Substitutions in an antibody Fv modelled against Pcc1

The target was the archaeal transcription factor Pcc1.

Target sequence: MMCLEADERKGIAELKLSKAFYPPKIINNAIKQFKGVKITKKEANGYFHITMKCENSSAEKLALEFCNYVLASMKTSLI

Starting Fv, numbered sequentially along each of VH and VL: VH: QVQLKESGPDLVQPSQTLSLTCTVSGFSLTDYDVHWVRQPPGKGLEWVGTLESDGDEYYNSALKSRLSISRDTSKNQVFLKLSSLETEDTAMYYCTRYAPYYRFFGGMDYWGQGTSVTVSS VL: DIQMTQTTSSLSASLGDRVTFSCRASQDIRSGLNWYQQKPDGTVKLLIFYADELQSGVPSRFSGSGSGTDYSLTIANLEQEDFATYFCQQRRSYPLTFGSGTKLEIK

Co-folded model of the target and the binder:
């Protein structure tokens, strides 16, 4: 399952992505594709914890774009 | 090693200003939020306020008119000032670190041992 | 402001027991709920964040659950060091607010 939180005043979004559903390879590739956004990933308790810091865009909007990219990658990927 | 330590007077009089210092080590005040939490004798924890790592201030609304939180990042110190003291301000005062990397998915992960403040005439 | 309610002020239990602490929010906090342990000497420690995630270094006998307005902390197989006071705290919005705490006492 996925949880998304955003603070638009700080330009921060945080994602909690279940390792049971989201392959690490897809997540790592998605992180590489999102240039111009500071993204950090930590892993704990069976989750990927992803923090995105955005200066020039809505943090929530950008995090949703990241999630859409992940889902699209999962749909087209031969895992 | 991450540490926080509160210091200040243990006995103050009503109407005076309480001045407490939280001295931190093992992390930078520009990377982590520091919060103040207090506990009156025999009662629960009450959030006092924070000066977030980026400089934004948030205070408990019941205390806001009397409360100021500031810092000196070069000395690794966070300061609490509470003016117009009342006996109800008697409490153990803690400073604690909040993890900004997981702003929504984290908590107060390191606490000081607390400092006891008695407001008595 | 979001009020946090822990209706039980104290619990008694024996070593090896399983206990559950309850916490209720006055509105939906979307799992923005933390649990803290306060020892008798006043030291405070984070146990659980975001309702169910175990803080690093906390024994696995501690677990959290719940969503919406209703949350629980469970300690399985109680040990001597677990006799303390437990506080819930919401992290949905400022002001941050704590429950009143539940003291766990040895039977």
């Amino acid at each position: 399952m996925m949880c998304l939180e955003a603070d638009e005043r700080k330009g921060i979004a945080e994602l909690k992505l279940s390792k049971a559903f989201y392959p690490p390879k897809i997540i790592n590739n998605a992180i590489k594709q999102f240039k111009g956004v500071k993204i950090t990933k930590k892993e704990a308790n069976g989750y990927f914890h992803i923090t995105m810091k955005c200066e020039n865009s809505s943090a929530e909007k950008l995090a949703l774009e990241f999630c859409n990219y992940v889902l699209a990658s999962m749909k087209t990927s031969l895992i | 090693q991450v540490q926080l330590k509160e210091s200040g007077p243990d006995l103050v009089q009503p109407s005076q200003t309480l001045s407490l210092t939280c001295t931190v080590s093992g992390f930078s005040l520009t990377d982590y939020d520091v919060h103040w939490v207090r506990q009156p004798p025999g009662k629960g924890l009450e959030w006092v306020g924070t000066l977030e790592s980026d400089g934004d201030e948030y205070y408990n609304s019941a205390l806001k008119s009397r409360l100021s939180i500031s810092r000196d990042t070069s000395k690794n110190q966070v300061f609490l000032k509470l003016s117009s003291l009342e006996t109800e301000d008697t409490a153990m005062y803690y400073c604690t670190r909040y993890a900004p990397y997981y702003r929504f998915f984290g908590g107060m992960d390191y606490w000081g041992q607390g400092t006891s403040v008695t407001v008595s005439s | 402001d979001i009020q946090m309610t822990q209706t039980t002020s104290s619990l008694s239990a024996s070593l090896g027991d399983r206990v559950t602490f309850s916490c209720r929010a006055s509105q939906d906090i979307r799992s923005g709920l933390n649990w803290y342990q306060q020892k008798p000497d006043g030291t405070v420690k984070l146990l659980i964040f975001y309702a169910d995630e175990l803080q690093s270094g906390v024994p696995s006998r501690f677990s959290g659950s719940g969503s919406g307005t209703d949350y629980s902390l469970t300690i399985a197989n109680l040990e001597q060091e677990d006799f303390a006071t437990y506080f819930c705290q919401q992290r949905r919005s400022y002001p941050l607010t704590f429950g009143s705490g539940t003291k766990l006492e040895i039977k």

All structures were computed, and every statement about binding is a prediction drawn from a modelled interface rather than a measurement.

1. The substitution VH Y102L, in CDR-H3, scored about level with the starting Fv, which remained the template. The tyrosine had only grazed target E14, K42 and H49. With leucine, the position made a backbone hydrogen bond to target E14, while VL E53 stopped packing against target N45. The tyrosine ring apparently contributed little in this loop.

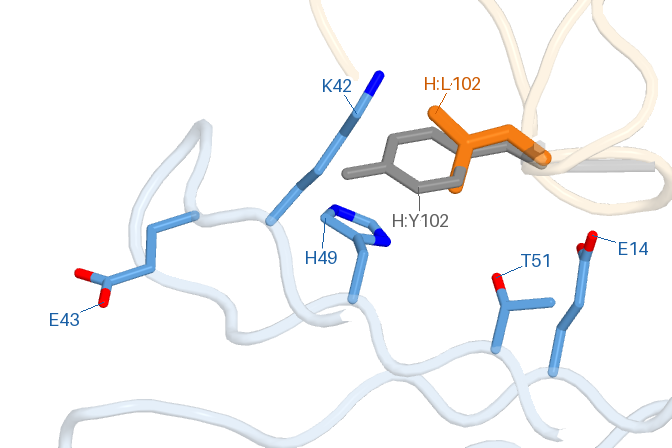
VH Y102L is shown with target E14, K42 and H49, with the old side chain in gray, the new one in orange and target residues in blue. Throughout, dashed lines are the polar contacts of just the one model drawn; only those that persist from model to model count as bonds in the text.

2. With VH Y58W and VH Y102E, the modelled interface improved, and this design became the template. In CDR-H2, W58 rested against target R9, which the tyrosine had only brushed. E102 lay against target K42 and formed a salt bridge with it. VH Y101 also gained packing with target I12, T51 and K53, although VL R30 lost its salt bridge to target E5. A broad indole suits an arginine neighbour and a carboxylate suits a lysine, so either substitution could have supplied the gain.

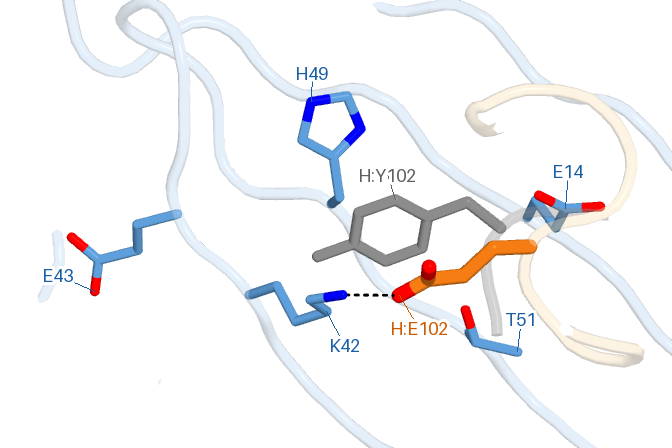
VH Y102E is shown with target E14, K42, H49 and T51.

3. Predicted affinity decreased with VH E102W, and the template was kept. The packing and salt bridge between glutamate and target K42 were lost, and the tryptophan made only marginal contact with target E14. In this version of the loop, it seems, a useful charge pair was given up with nothing to replace it.

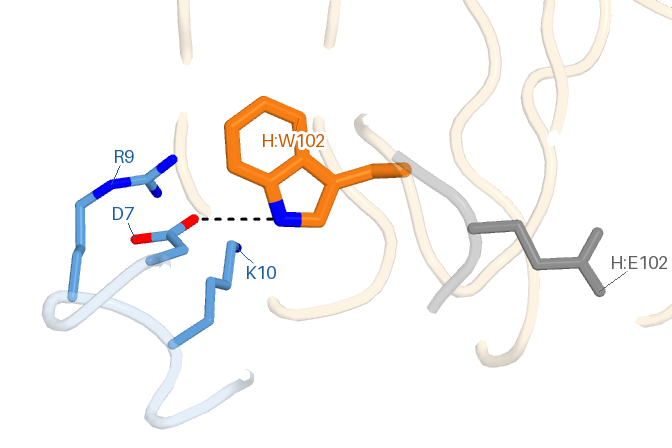
VH E102W is shown with target D7, R9 and K10, with the earlier binder superposed on the new pose.

4. A design combining VH D56N and VH F105W scored far below the template and could not be placed reliably on the target. In the template, D56 formed a salt bridge with target K10, while F105 sat among target E5, E14, L15, K16 and H49. Asparagine lacks the charge for that bridge, and tryptophan may have been too large for the phenylalanine site, but the two effects were not separated.

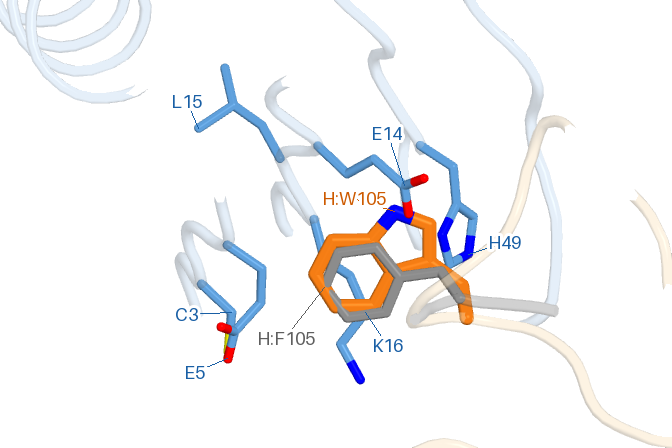
VH F105W is shown with target E5, E14, L15, K16 and H49.

5. Together, VH D54Y and VH E102Q were computed to be strongly unfavorable, leaving the binding mode uncertain. Each removed an acid paired with a lysine: D54 with target K10, and E102 with target K42. Weaker charge complementarity is a plausible cause, as is the added bulk of tyrosine in CDR-H2.

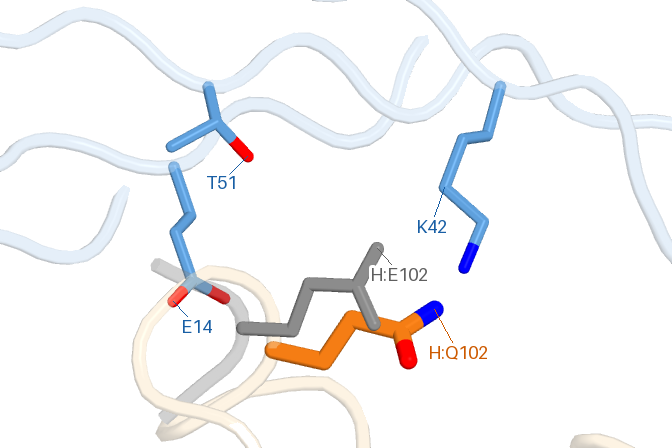
VH E102Q is shown with target E14, K42 and T51.

6. When VH Y101G was paired with VL D52L, the modelled interface deteriorated sharply, and no dependable complex emerged. Glycine removed a ring that had lain against target I12, T51 and K53, and it may have made CDR-H3 too flexible. Leucine, in CDR-L2, could not maintain the salt bridge from D52 to target K16. The share of each substitution in the loss remained unknown.

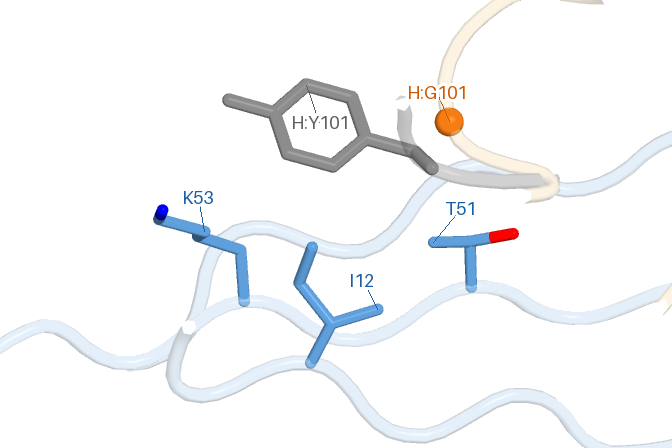
VH Y101G is shown with target I12, T51 and K53, with the variant superposed on the earlier design's pose.

7. VL D52T with VL R92H produced a large decrease in predicted affinity, and the position of the Fv was poorly defined. The template had salt bridges from D52 to target K16 and from R92, in CDR-L3, to target E5. Threonine is neutral, and histidine is shorter than arginine and mostly uncharged, so probably neither could stand in for the residue it replaced.

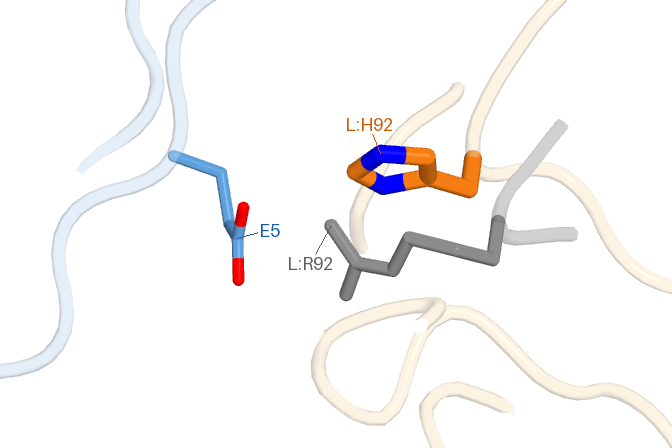
VL R92H is shown with target E5.

8. The adjacent substitutions VH R103Y and VH F104L scored far below the template and yielded no trustworthy model of the complex. R103 had formed a salt bridge with target D7, F104 had packed against target E5 and E14, and both had made backbone hydrogen bonds to E14. Losing the charge, the phenyl ring or both may have unsettled the pairing of CDR-H3 with this target strand.

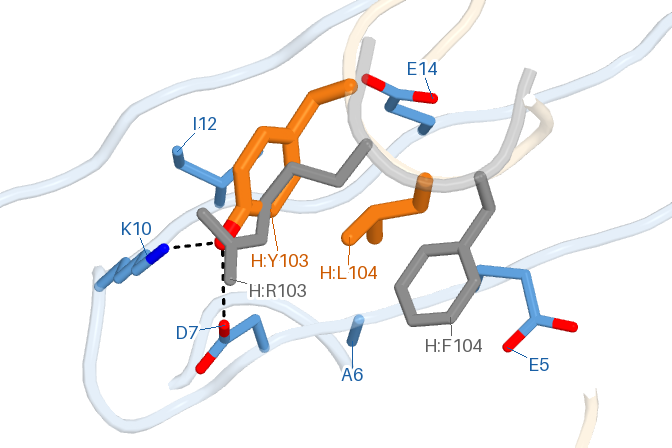
VH R103Y and VH F104L are shown with target E5, D7, K10, I12 and E14.

9. VH P100A and VH Y101T increased predicted affinity, and both were carried into the new template. Alanine, like proline, only skimmed target I12. Threonine kept the backbone hydrogen bond to target T51 but gave up the tyrosine's packing, while VH R103 and F104 both gained packing against target D7. The ring at 101 was therefore dispensable here. Removing its bulk, the constraint of proline or both may have let the loop settle more favorably.

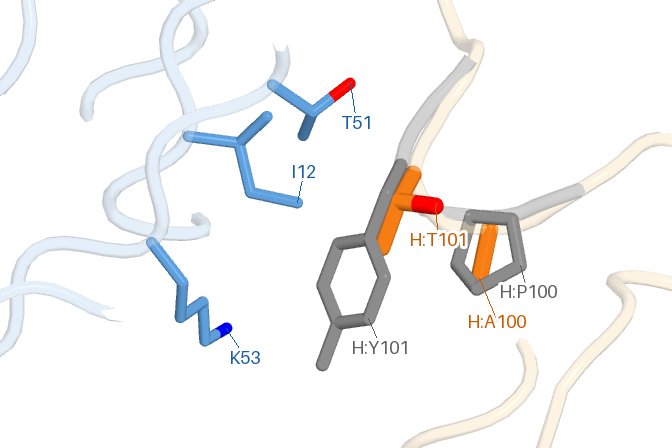
VH P100A and VH Y101T are shown with target I12, T51 and K53.

10. VH E102W was introduced again, now beside A100 and T101, and the modelled interface improved, making this design the template. The salt bridge to target K42 was exchanged for broad packing against target E14, K42, H49, I50 and T51. VH F105 gained a backbone hydrogen bond to target K42, the packing of VH R103 moved from target D7 to I12, and that of VL E53 moved from target Y47 to H49. Since the same substitution had been unfavorable in design 3, its value depended on the residues at VH 100 and 101, which presumably determined whether the indole could reach this surface.

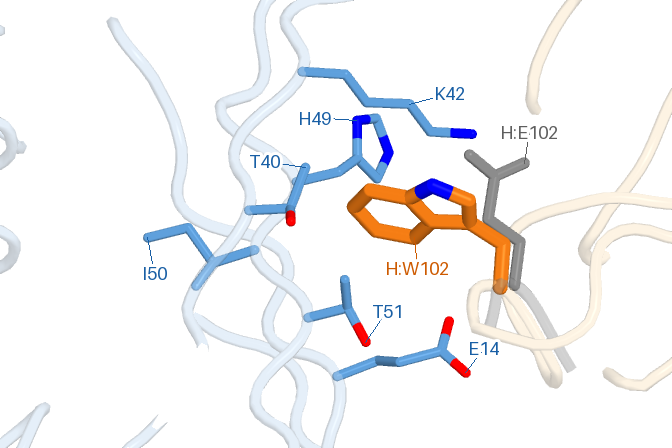
VH E102W is shown with target E14, K42, H49, I50 and T51.

11. The combination of VH T101Y and VL Y50F was computed to be highly unfavorable. The restored Y101 lacked the backbone hydrogen bond to target T51 and made only glancing contacts. F50 still packed against target C3 and now met K16, but it had no hydroxyl for the hydrogen bond to target E5. VL R30 regained its salt bridge to E5, whereas the contacts that VH R103, VH F105 and VL E53 had acquired in design 10 disappeared. A bulky neighbour for W102, the missing hydroxyl or both could have been responsible.

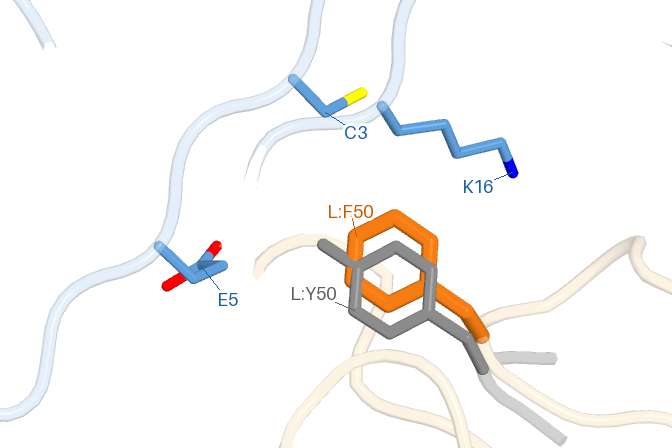
VL Y50F is shown with target C3, E5 and K16.

12. With VH R103N and VL F49L, predicted affinity decreased steeply, and the Fv had no well-defined placement. The short, neutral asparagine could not reproduce the arginine's salt bridge to target D7 and was unlikely to match its packing against target I12. F49, a framework residue, had scarcely reached target N45. The contacts point toward R103N as the larger loss, although F49 may have supported the neighbouring loops.

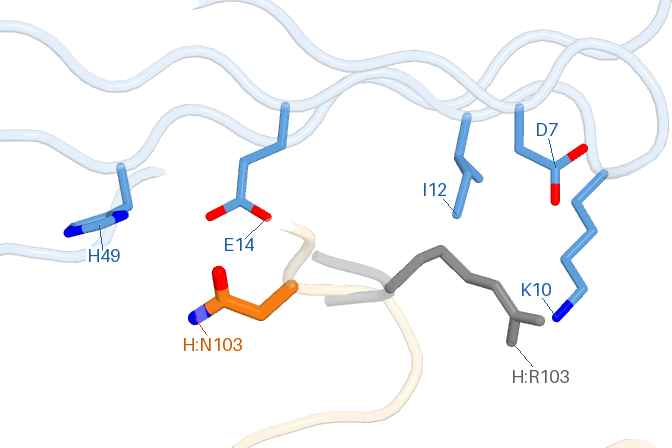
VH R103N is shown with target D7, K10, I12 and E14.

13. VL F49Y alone left predicted affinity essentially unchanged, and the template retained phenylalanine. The tyrosine lay at the fringe of target A44, N45 and H49 without forming a hydrogen bond to them. This peripheral position seemed to accommodate a hydroxyl without benefiting from it.

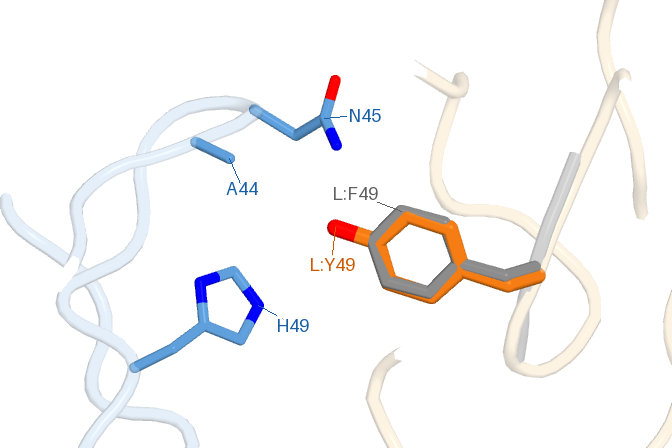
VL F49Y is shown with target A44, N45 and H49.

14. The design carrying VL E53L and VL R92K scored far below the template, and its orientation on the target was unresolved. E53 had formed a salt bridge with target K16 and hydrogen bonds with target N45 and H49, none of which a leucine side chain can make. Lysine preserved the charge with which R92 had engaged target E5, though not the reach or geometry of the guanidinium group. E53L was the more drastic change chemically, but its effect was not isolated.

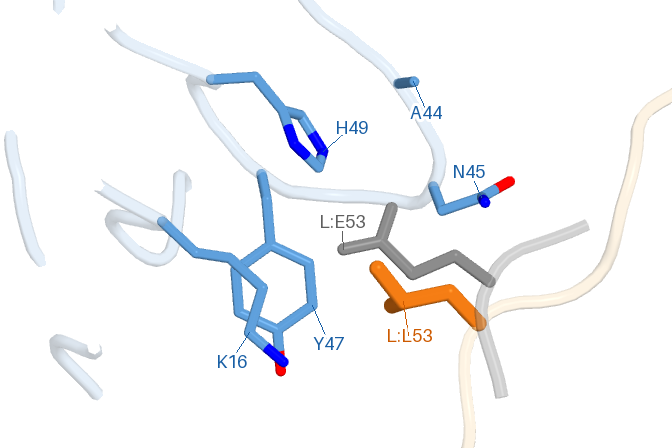
VL E53L is shown with target K16, N45, Y47 and H49.

15. On its own, VH F104L caused the modelled interface to deteriorate severely. Leucine kept the packing against target E5, A6, D7 and E14 and the backbone hydrogen bond to E14, and it even reached target I12, so its own contacts did not explain the result. Nearby, however, VH W102 lost its packing against target T51, and VH R103 lost both its packing against target I12 and its backbone hydrogen bond to E14. The flat phenyl ring may have held its neighbours in place.

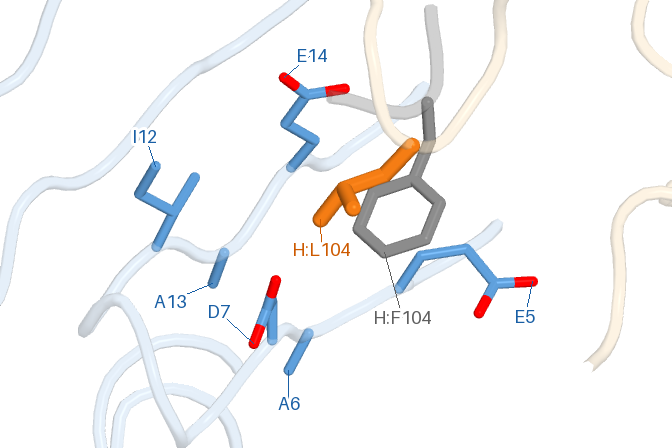
VH F104L is shown with target E5, A6, D7, I12 and E14.

Design 10 was the best overall, scoring far above the starting Fv with a confidently predicted interface. It carried VH Y58W, P100A, Y101T and Y102W, with VL unchanged.

Final sequence: VH: QVQLKESGPDLVQPSQTLSLTCTVSGFSLTDYDVHWVRQPPGKGLEWVGTLESDGDEWYNSALKSRLSISRDTSKNQVFLKLSSLETEDTAMYYCTRYAATWRFFGGMDYWGQGTSVTVSS VL: DIQMTQTTSSLSASLGDRVTFSCRASQDIRSGLNWYQQKPDGTVKLLIFYADELQSGVPSRFSGSGSGTDYSLTIANLEQEDFATYFCQQRRSYPLTFGSGTKLEIK

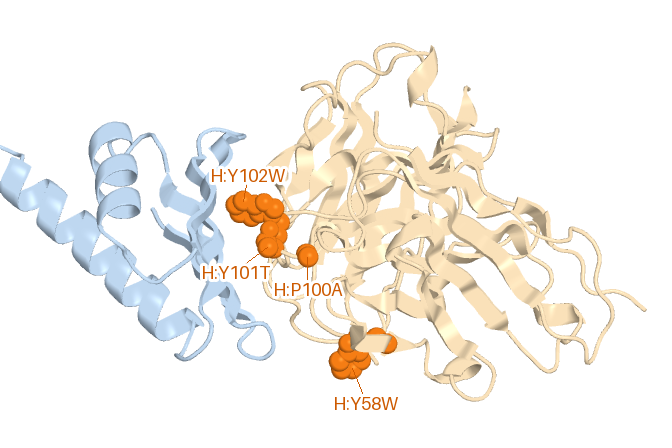
The whole final complex is shown with the target in pale blue, the binder in pale orange and the side chains that differ from the start as orange spheres.

Against Pcc1, the predictions favored a CDR-H3 that made backbone hydrogen bonds to target E14, K42 and T51 and laid aromatic side chains across the target's strands. This meant tryptophan at VH 102 and phenylalanine at VH 104 and 105, with arginine at VH 103 facing target D7. Single substitutions supported W102 and F104 most directly. W102 was favored with the small residues A100 and T101 before it, whereas glutamate scored higher beside P100 and Y101.

Around this loop, the favored models matched the target's charges. The acids VH E52, D54 and D56 surrounded target K10, with the aromatic VH W58 against target R9. VL D52 and E53 paired with target K16, while VL R92 and the hydroxyl of VL Y50 engaged target E5. These preferences were less certain, because they rested on modelled contacts and paired substitutions. The predictions argued against neutralizing these charged positions and against leucine at VH 104, and more tentatively against enlarging VH F105, placing glycine at VH 101 or returning a bulky residue there beside W102.